# A helical minibinder against a Spiroplasma Asp23/Gls24 protein

The target was an Asp23/Gls24 family envelope stress response protein from Spiroplasma. The site spanned several β-strands, a neighbouring helix and adjoining loops.

Target sequence: MEKDIIDTIKNTIYTIPGISSLANYTVDSYDISTDDVLKAVEISKFENIYKVKLHLVLINGVNIKDVLIEAQSRLKYELERNYSFKVNFIIDVVVDDLN

Starting binder, 89 residues: MSFEEIIEALLEAIDELSPEELIEVFKEADEKSGHQIFYLLMIQYEAVAEALGEYATEEEIEEEFKRTLREQLRRALRRWRERQRRRRQ

Here is the predicted structure of the unmutated complex.
């Protein structure tokens, strides 16, 4: 997994209101909250397109649609900016739990 | 119907229903499950469509939505089973 992509996700995701934590998609335990981006993100690349699927825990009571759309837009912008807008990112955001 | 039975039924139906039909079925399942996390999963169609809209056909958006939904349903079922096991301890 590319370190630049991991770092950008770390630096961006917690600036978005309504996100409690990342979600560990590799386990089915009672508490899936994690700080480890590697356990919360699925990345694949086809040609000049990165597909990024990010797993989140949201704060209970937030407007989920607004949080997801903001997360997708912010991550897409920050990741594409880091690649000088020469590489496309498709960001898919999944809510795995509420806290 | 139990939560487990509801999830299994949704997994069997997912390929045969449109996203709109699935949203309605999830609303019914959410009410029957006591407003668990299914409402959250149903919002994801809009998120997938927003993410893929310029790069994907409606068929590709539907397939990605259904793929994500299957994964979420399976994980929700496994988490529910784990939570039931912990309550017995």
């Amino acid at each position: 997994m590319e370190k630049d992509i991991i770092d950008t996700i770390k630096n961006t995701i917690y600036t978005i209101p309504g996100i409690s934590s990342l979600a560990n998609y590799t386990v089915d335990s009672y508490d899936i909250s994690t700080d480890d981006v590697l356990k919360a993100v699925e990345i694949s690349k086809f040609e000049n397109i990165y597909k990024v699927k990010l797993h989140l825990v949201l704060i209970n009571g937030v407007n989920i649609k607004d949080v997801l759309i903001e997360a997708q837009s912010r991550l897409k912008y920050e990741l594409e900016r880091n690649y000088s807008f020469k590489v496309n990112f498709i960001i898919d955001v999944v809510v795995d739990d509420l806290n | 119907m139990s939560f487990e039975e509801i999830i299994e039924a949704l997994l069997e139906a997912i390929d045969e229903l449109s996203p709109e039909e699935l949203i309605e079925v999830f609303k019914e399942a959410d009410e029957k499950s006591g407003h668990q996390i299914f409402y959250l999963l149903m919002i994801q169609y809009e998120a997938v469509a927003e993410a893929l809209g310029e790069y994907a056909t409606e068929e590709e958006i539907e397939e990605e939505f259904k793929r994500t939904l299957r994964e979420q349903l399976r994980r929700a079922l496994r988490r529910w089973r784990e939570r039931q096991r912990r309550r017995r301890q």

The target's strands presented hydrophobic Ile90 and Val94 among charged residues such as Lys53 and Asp92. Its helix carried Lys65 and Gln72, and its loops Asp28, Tyr30 and Asp96. The binder met this surface with helices 3 and 4 and the loop between them.

Nothing was measured in the lab: the structures were predicted, and each effect was judged from a model's rating of the interface. Every design was made from, and compared with, the best one so far, called the working design.

## The acidic loops and the strand face

Arg75Lys in the binder was expected to reduce affinity. Arg75, on helix 4, had formed a salt bridge with target Asp96. Lysine kept the charge, yet the binder could no longer be placed with confidence, which suggested that arginine's reach or its broad guanidinium group mattered too.

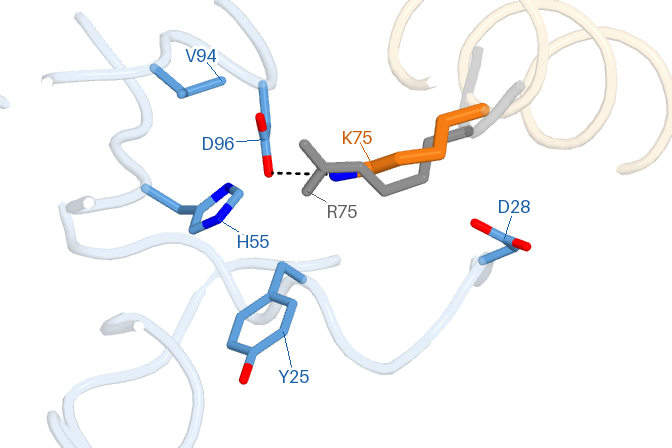
Binder Arg75Lys, with the old side chain in gray, the new one in orange and target residues, including Tyr25, Asp28 and Asp96, in blue. Each close-up shows one of several predicted models, with close polar atoms joined by dashes; the description keeps to bonds found in a majority of the models.

With Arg75Gln, the modelled interface deteriorated, and no reliable pose emerged. Glutamine can donate hydrogen bonds, but it is shorter and neutral, so it could not have reproduced the salt bridge to target Asp96.

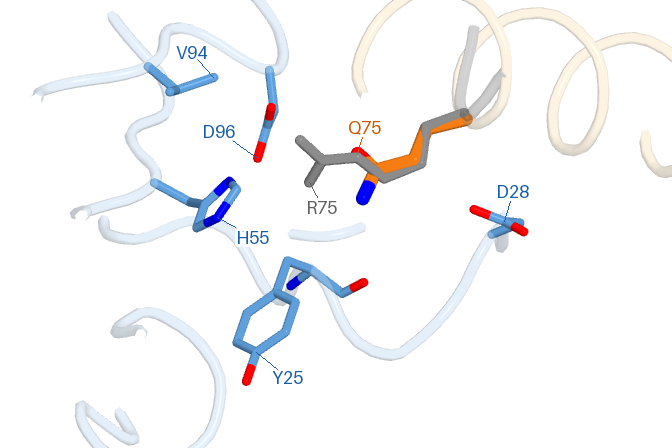
Arg75Gln, laid onto the earlier design's pose, with target Tyr25, Asp28 and Asp96.

Ala51Ser, on helix 3, was predicted to reduce affinity. The alanine had only grazed target Gln72, Ile90 and Ile91. A hydroxyl may have been unwelcome beside the isoleucines, although the variant's placement was too uncertain to tell.

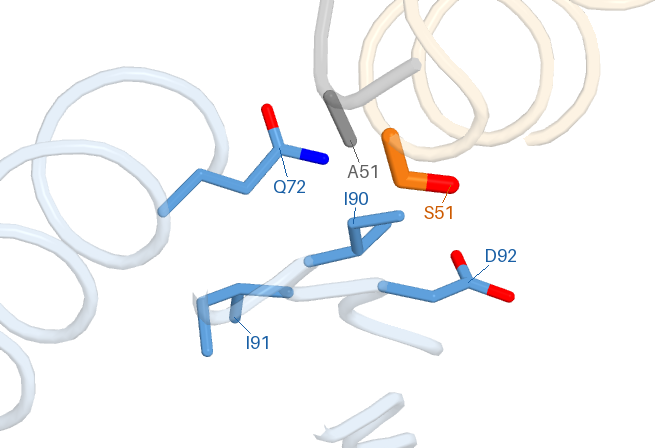
Ala51Ser beside target Gln72, Ile90, Ile91 and Asp92.

The double mutation Glu64Met/Arg79Lys made the modelled interface deteriorate. On helix 4, Glu64 had sat near the like-charged target Asp92, while Arg79 lay against target Asp28 and Ile32 and hydrogen-bonded to the Asp96 backbone. Any relief of repulsion was apparently outweighed, but the complex was poorly defined and neither mutation could be blamed alone.

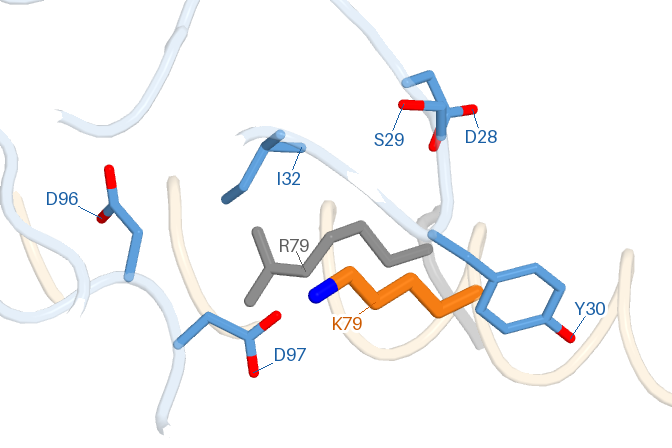
Arg79Lys among target Asp28, Tyr30, Ile32 and Asp96.

## The target helix and the sheet beside it

Glu46Gln lowered the expected affinity. Glu46, on helix 3, had rested against target Lys65 and formed a salt bridge with it. The similarly sized amide gave no dependable pose, pointing to the negative charge as the useful feature.

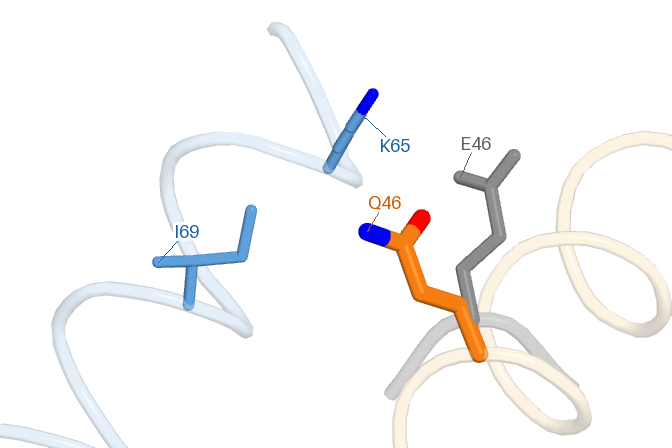
Glu46Gln with target Lys65 and Ile69.

The modelled interface also deteriorated with Gln72Ile. The binder's Gln72, on helix 4, had packed against target Val94 and hydrogen-bonded to Asp96 and the Val95 backbone. An isoleucine side chain can make neither bond, which may be why the docking became uncertain.

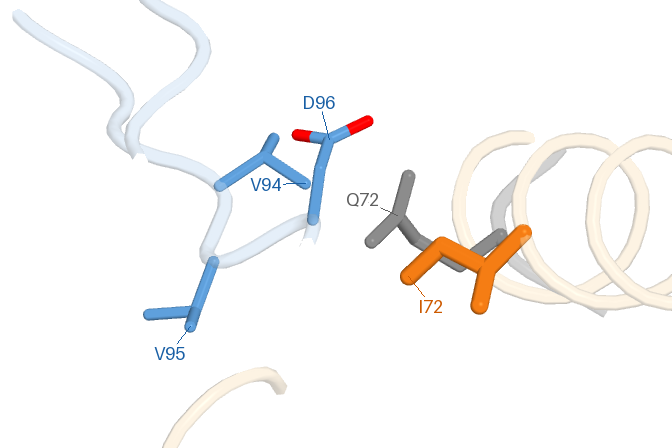
Binder Gln72Ile with target Val94, Val95 and Asp96.

Glu46Lys was expected to reduce affinity. It replaced the partner of target Lys65 with another positive charge, and no convincing complex was predicted. Together with the glutamine result, this argued for an acid here.

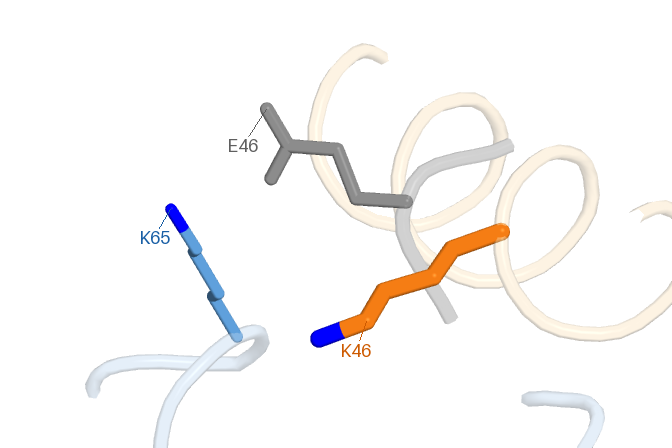
Glu46Lys next to target Lys65.

For Val48Ala/Glu64Gly, the prediction was reduced affinity. Both binder residues had been near target Asp92, the valine brushing it and the glutamate bringing a like charge close. The new pose was unreliable. Lost bulk or glycine's tendency to loosen a helix could have been responsible, and the two were not separated.

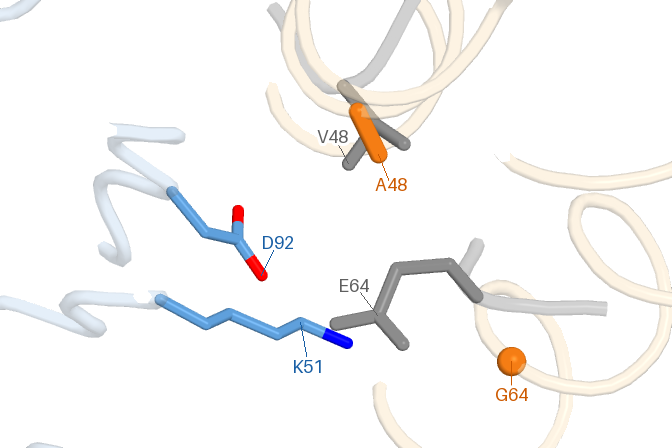
Val48Ala/Glu64Gly with target Lys51 and Asp92.

Ala51Gln/Arg75Ser led to a poorer modelled interface. It put a larger polar group where alanine had skimmed target Gln72, Ile90 and Ile91, and removed the salt bridge to target Asp96. The binder's position was left in doubt. Earlier designs suggested that losing Arg75 could suffice, so the effect of Gln51 remained unknown.

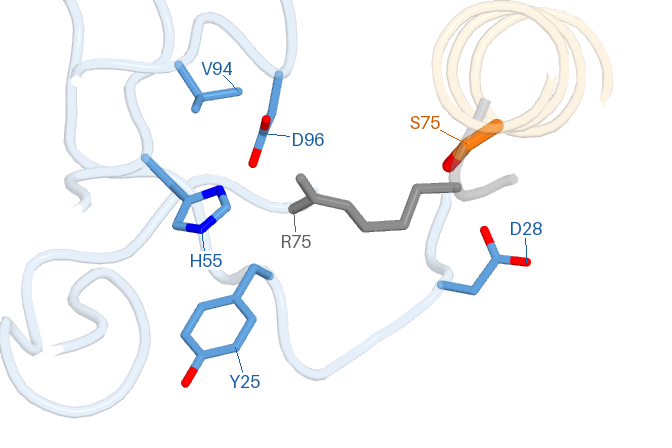
Arg75Ser with target Tyr25, Asp28 and Asp96.

Tyr55Glu, in the binder's connecting loop, was expected to reduce affinity. The ring had lain against target Asn88 and Ile90, whereas the glutamate variant found no trustworthy placement. A carboxylate was probably a poor substitute for an aromatic ring over this partly hydrophobic patch.

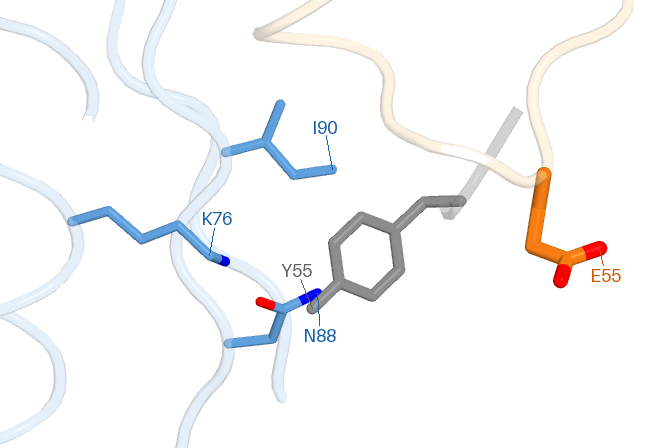
Tyr55Glu with target Lys76, Asn88 and Ile90.

With Glu46Gly/Gln72Met, the modelled interface deteriorated. The pair removed both the acid that met target Lys65 and the amide that bonded to target Val95 and Asp96. Either loss might have explained the ill-defined complex, and the starting sequence remained the working design.

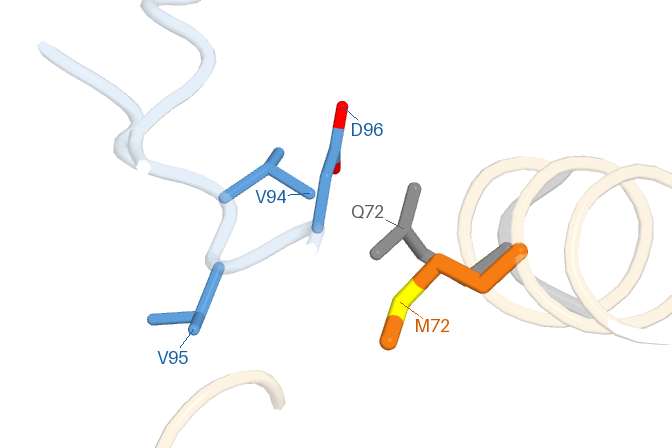
Binder Gln72Met with target Val94, Val95 and Asp96.

Glu50Ile, on helix 3, was expected to enhance affinity. The glutamate had scarcely reached target Gln72, whereas isoleucine packed against it. Binder Ile43 also gained contact with target Leu68, and Arg79 added hydrogen bonds to the backbone of target Ser29 and Tyr30. A nonpolar side chain plausibly seated helix 3 better against the target helix. This became the working design.

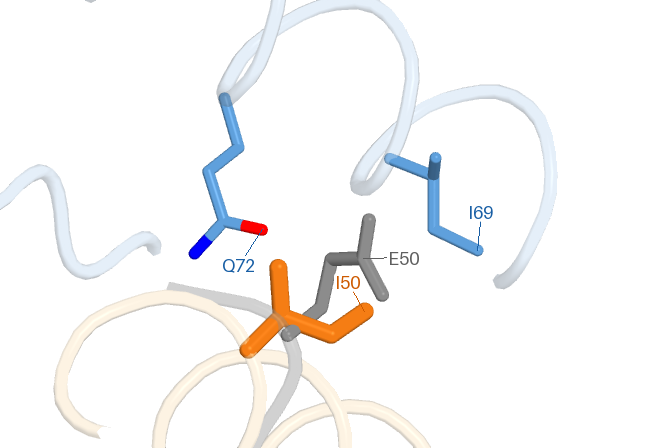
Glu50Ile with target Ile69 and Gln72.

## Around the target's C-terminal segment

Arg75Gly was expected to reduce affinity sharply. In the working design, Arg75 formed salt bridges with target Asp28 and Asp96, leaned on Tyr25 and hydrogen-bonded to the backbone of Asn24 and Val27. Glycine offered no side chain for this network and left no credible pose, consistent with the arginine acting as an anchor.

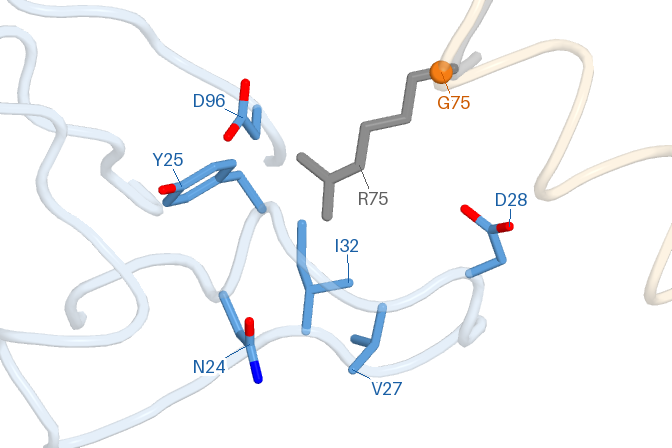
Arg75Gly among target Asn24, Tyr25, Val27, Asp28 and Asp96.

The modelled interface deteriorated with Gln72Asn/Arg83Tyr. The shorter Asn72 still touched target Val94 but lost the hydrogen bond to Asp96, while Tyr83 lay against target Tyr30 as the arginine had. Elsewhere, binder Tyr55 lost contact with target Ile49, and Arg75 lost its links to target Val27 and Asp28. Shortening the amide was a plausible cause, though it was not tested alone.

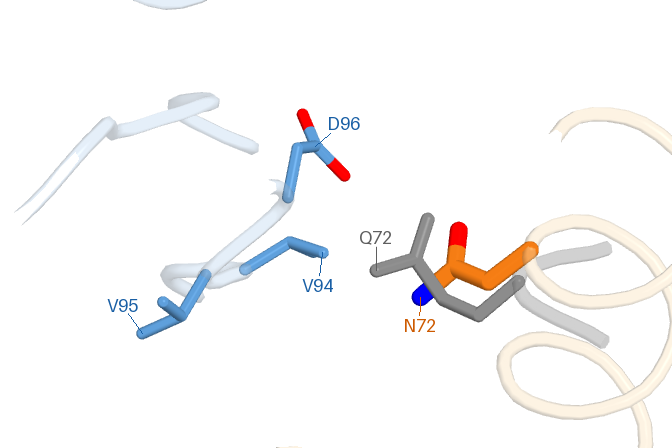
Binder Gln72Asn with target Val94, Val95 and Asp96.

With Leu40Ile/Arg74Glu, the modelled interface improved. On helix 3, Ile40 kept leucine's contacts with target Val95 and Leu98 but not Ile64. Position 74, on helix 4, had no persistent target contact before or after. Binder Tyr55 gained a hydrogen bond to target Lys76, while Ile43, Ile50 and Thr68 lost interactions with target Leu68, Gln72 and Lys53, respectively. These shifts did not readily explain the gain or assign it to either mutation. Both joined Glu50Ile in the working design.

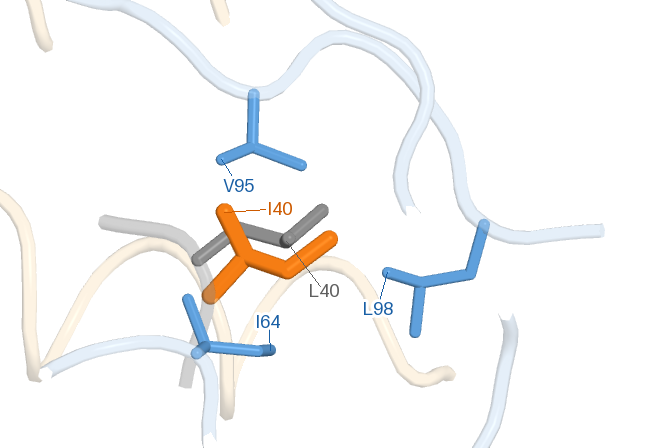
Leu40Ile with target Ile64, Val95 and Leu98.

Gln44Asn, on helix 3, was predicted to reduce affinity greatly. By now Gln44 made only glancing contact with target Leu68, Val93, Val94 and Val95, and asparagine held no steady contact. Binder Gln36, Tyr39 and Ile40 lost their packing against target Leu98, Ile64 and Val95, respectively, although Tyr39 picked up target Asp97. Asparagine suits helices less well than glutamine and may have unsettled this whole stretch.

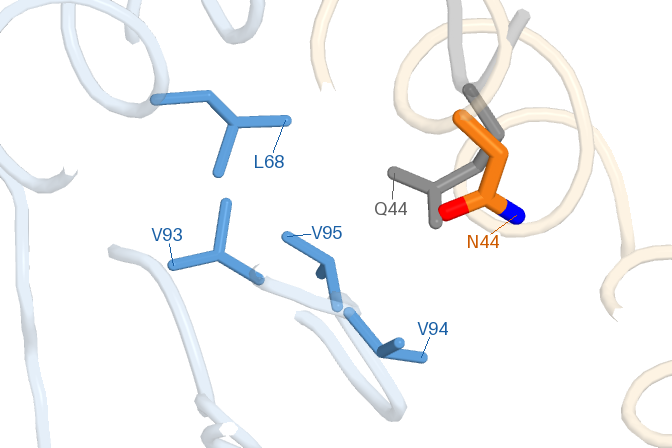
Gln44Asn with target Leu68, Val93, Val94 and Val95.

Gln72Leu caused a large deterioration of the modelled interface. Leucine packed against target Val94 and Asp96 but gave up the hydrogen bond to the Val95 backbone. Binder Ile50 and Thr68 gained packing with target Gln72 and Val94, while Tyr55 lost target Ile49. The added packing evidently did not compensate. Every replacement tried here fitted a need for an amide with glutamine's reach.

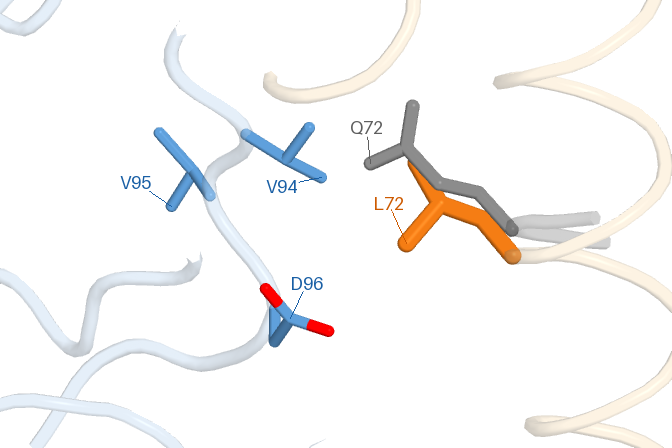
Binder Gln72Leu with target Val94, Val95 and Asp96.

Gln44Leu was expected to enhance affinity, and it was carried forward. Where glutamine had grazed target Leu68 and Val93 to Val95, leucine made no lasting contact. Binder Ile40 gained packing against target Asp97 and Ile43 lost it against target Lys65, so the contacts offered little explanation. Leucine's preference for helices and nonpolar surroundings may have helped, which would also fit the opposite result with asparagine.

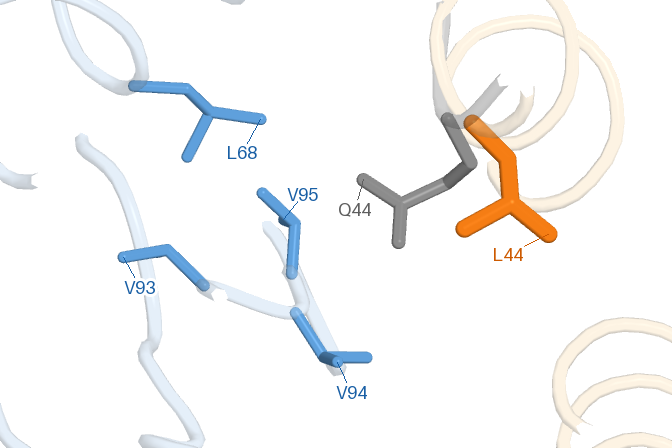
Gln44Leu with target Leu68, Val93, Val94 and Val95.

## The interface as a whole

The best design was Leu40Ile/Gln44Leu/Glu50Ile/Arg74Glu. Its interface was predicted with confidence and was greatly improved over the start.

Final sequence: MSFEEIIEALLEAIDELSPEELIEVFKEADEKSGHQIFYILMILYEAVAIALGEYATEEEIEEEFKRTLREQLERALRRWRERQRRRRQ

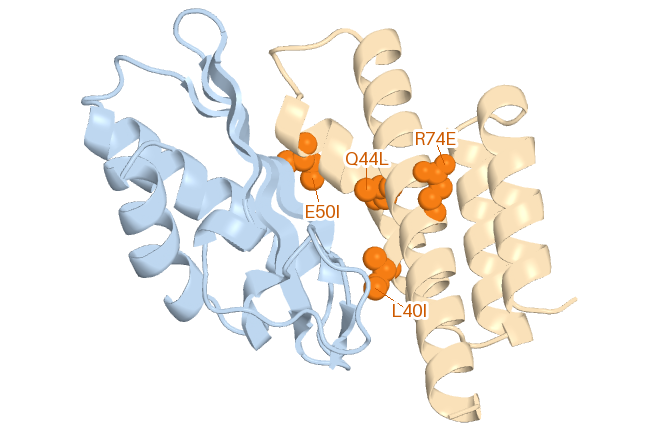
The final complex, with the target in pale blue, the binder in pale orange and the side chains that differ from the start as orange spheres.

On helix 3, the predictions favored a largely nonpolar face. In the final model, binder Tyr39, Ile40 and Ile43 covered target Ile64, Leu68, Val95 and Leu98, and Ile50 lay against target Ile69. Isoleucine at 50 and leucine at 44 each helped as single mutations, whereas Ile40 and Glu74 were supported only as a pair. The models also preferred an acid at 46 opposite target Lys65, a small alanine at 51, and tyrosine at 55 to cover target Ile49 and Ile90 and bond to Lys76.

On helix 4, they favored long polar side chains. The clearest cases were arginine at 75, tying together target Asp28, Asp96 and the nearby loop backbone, and glutamine at 72, reaching the backbone of target Val95. Binder Arg78 and Arg79 extended the network around the acidic loops, and Glu64 and Glu71 paired with target Lys51 and Lys53, though none of these was mutated alone.

The changes to avoid, by these predictions, were replacing binder Arg75, even with lysine; making position 72 hydrophobic; neutralising or reversing Glu46; and placing asparagine at 44, serine at 51 or glutamate at 55.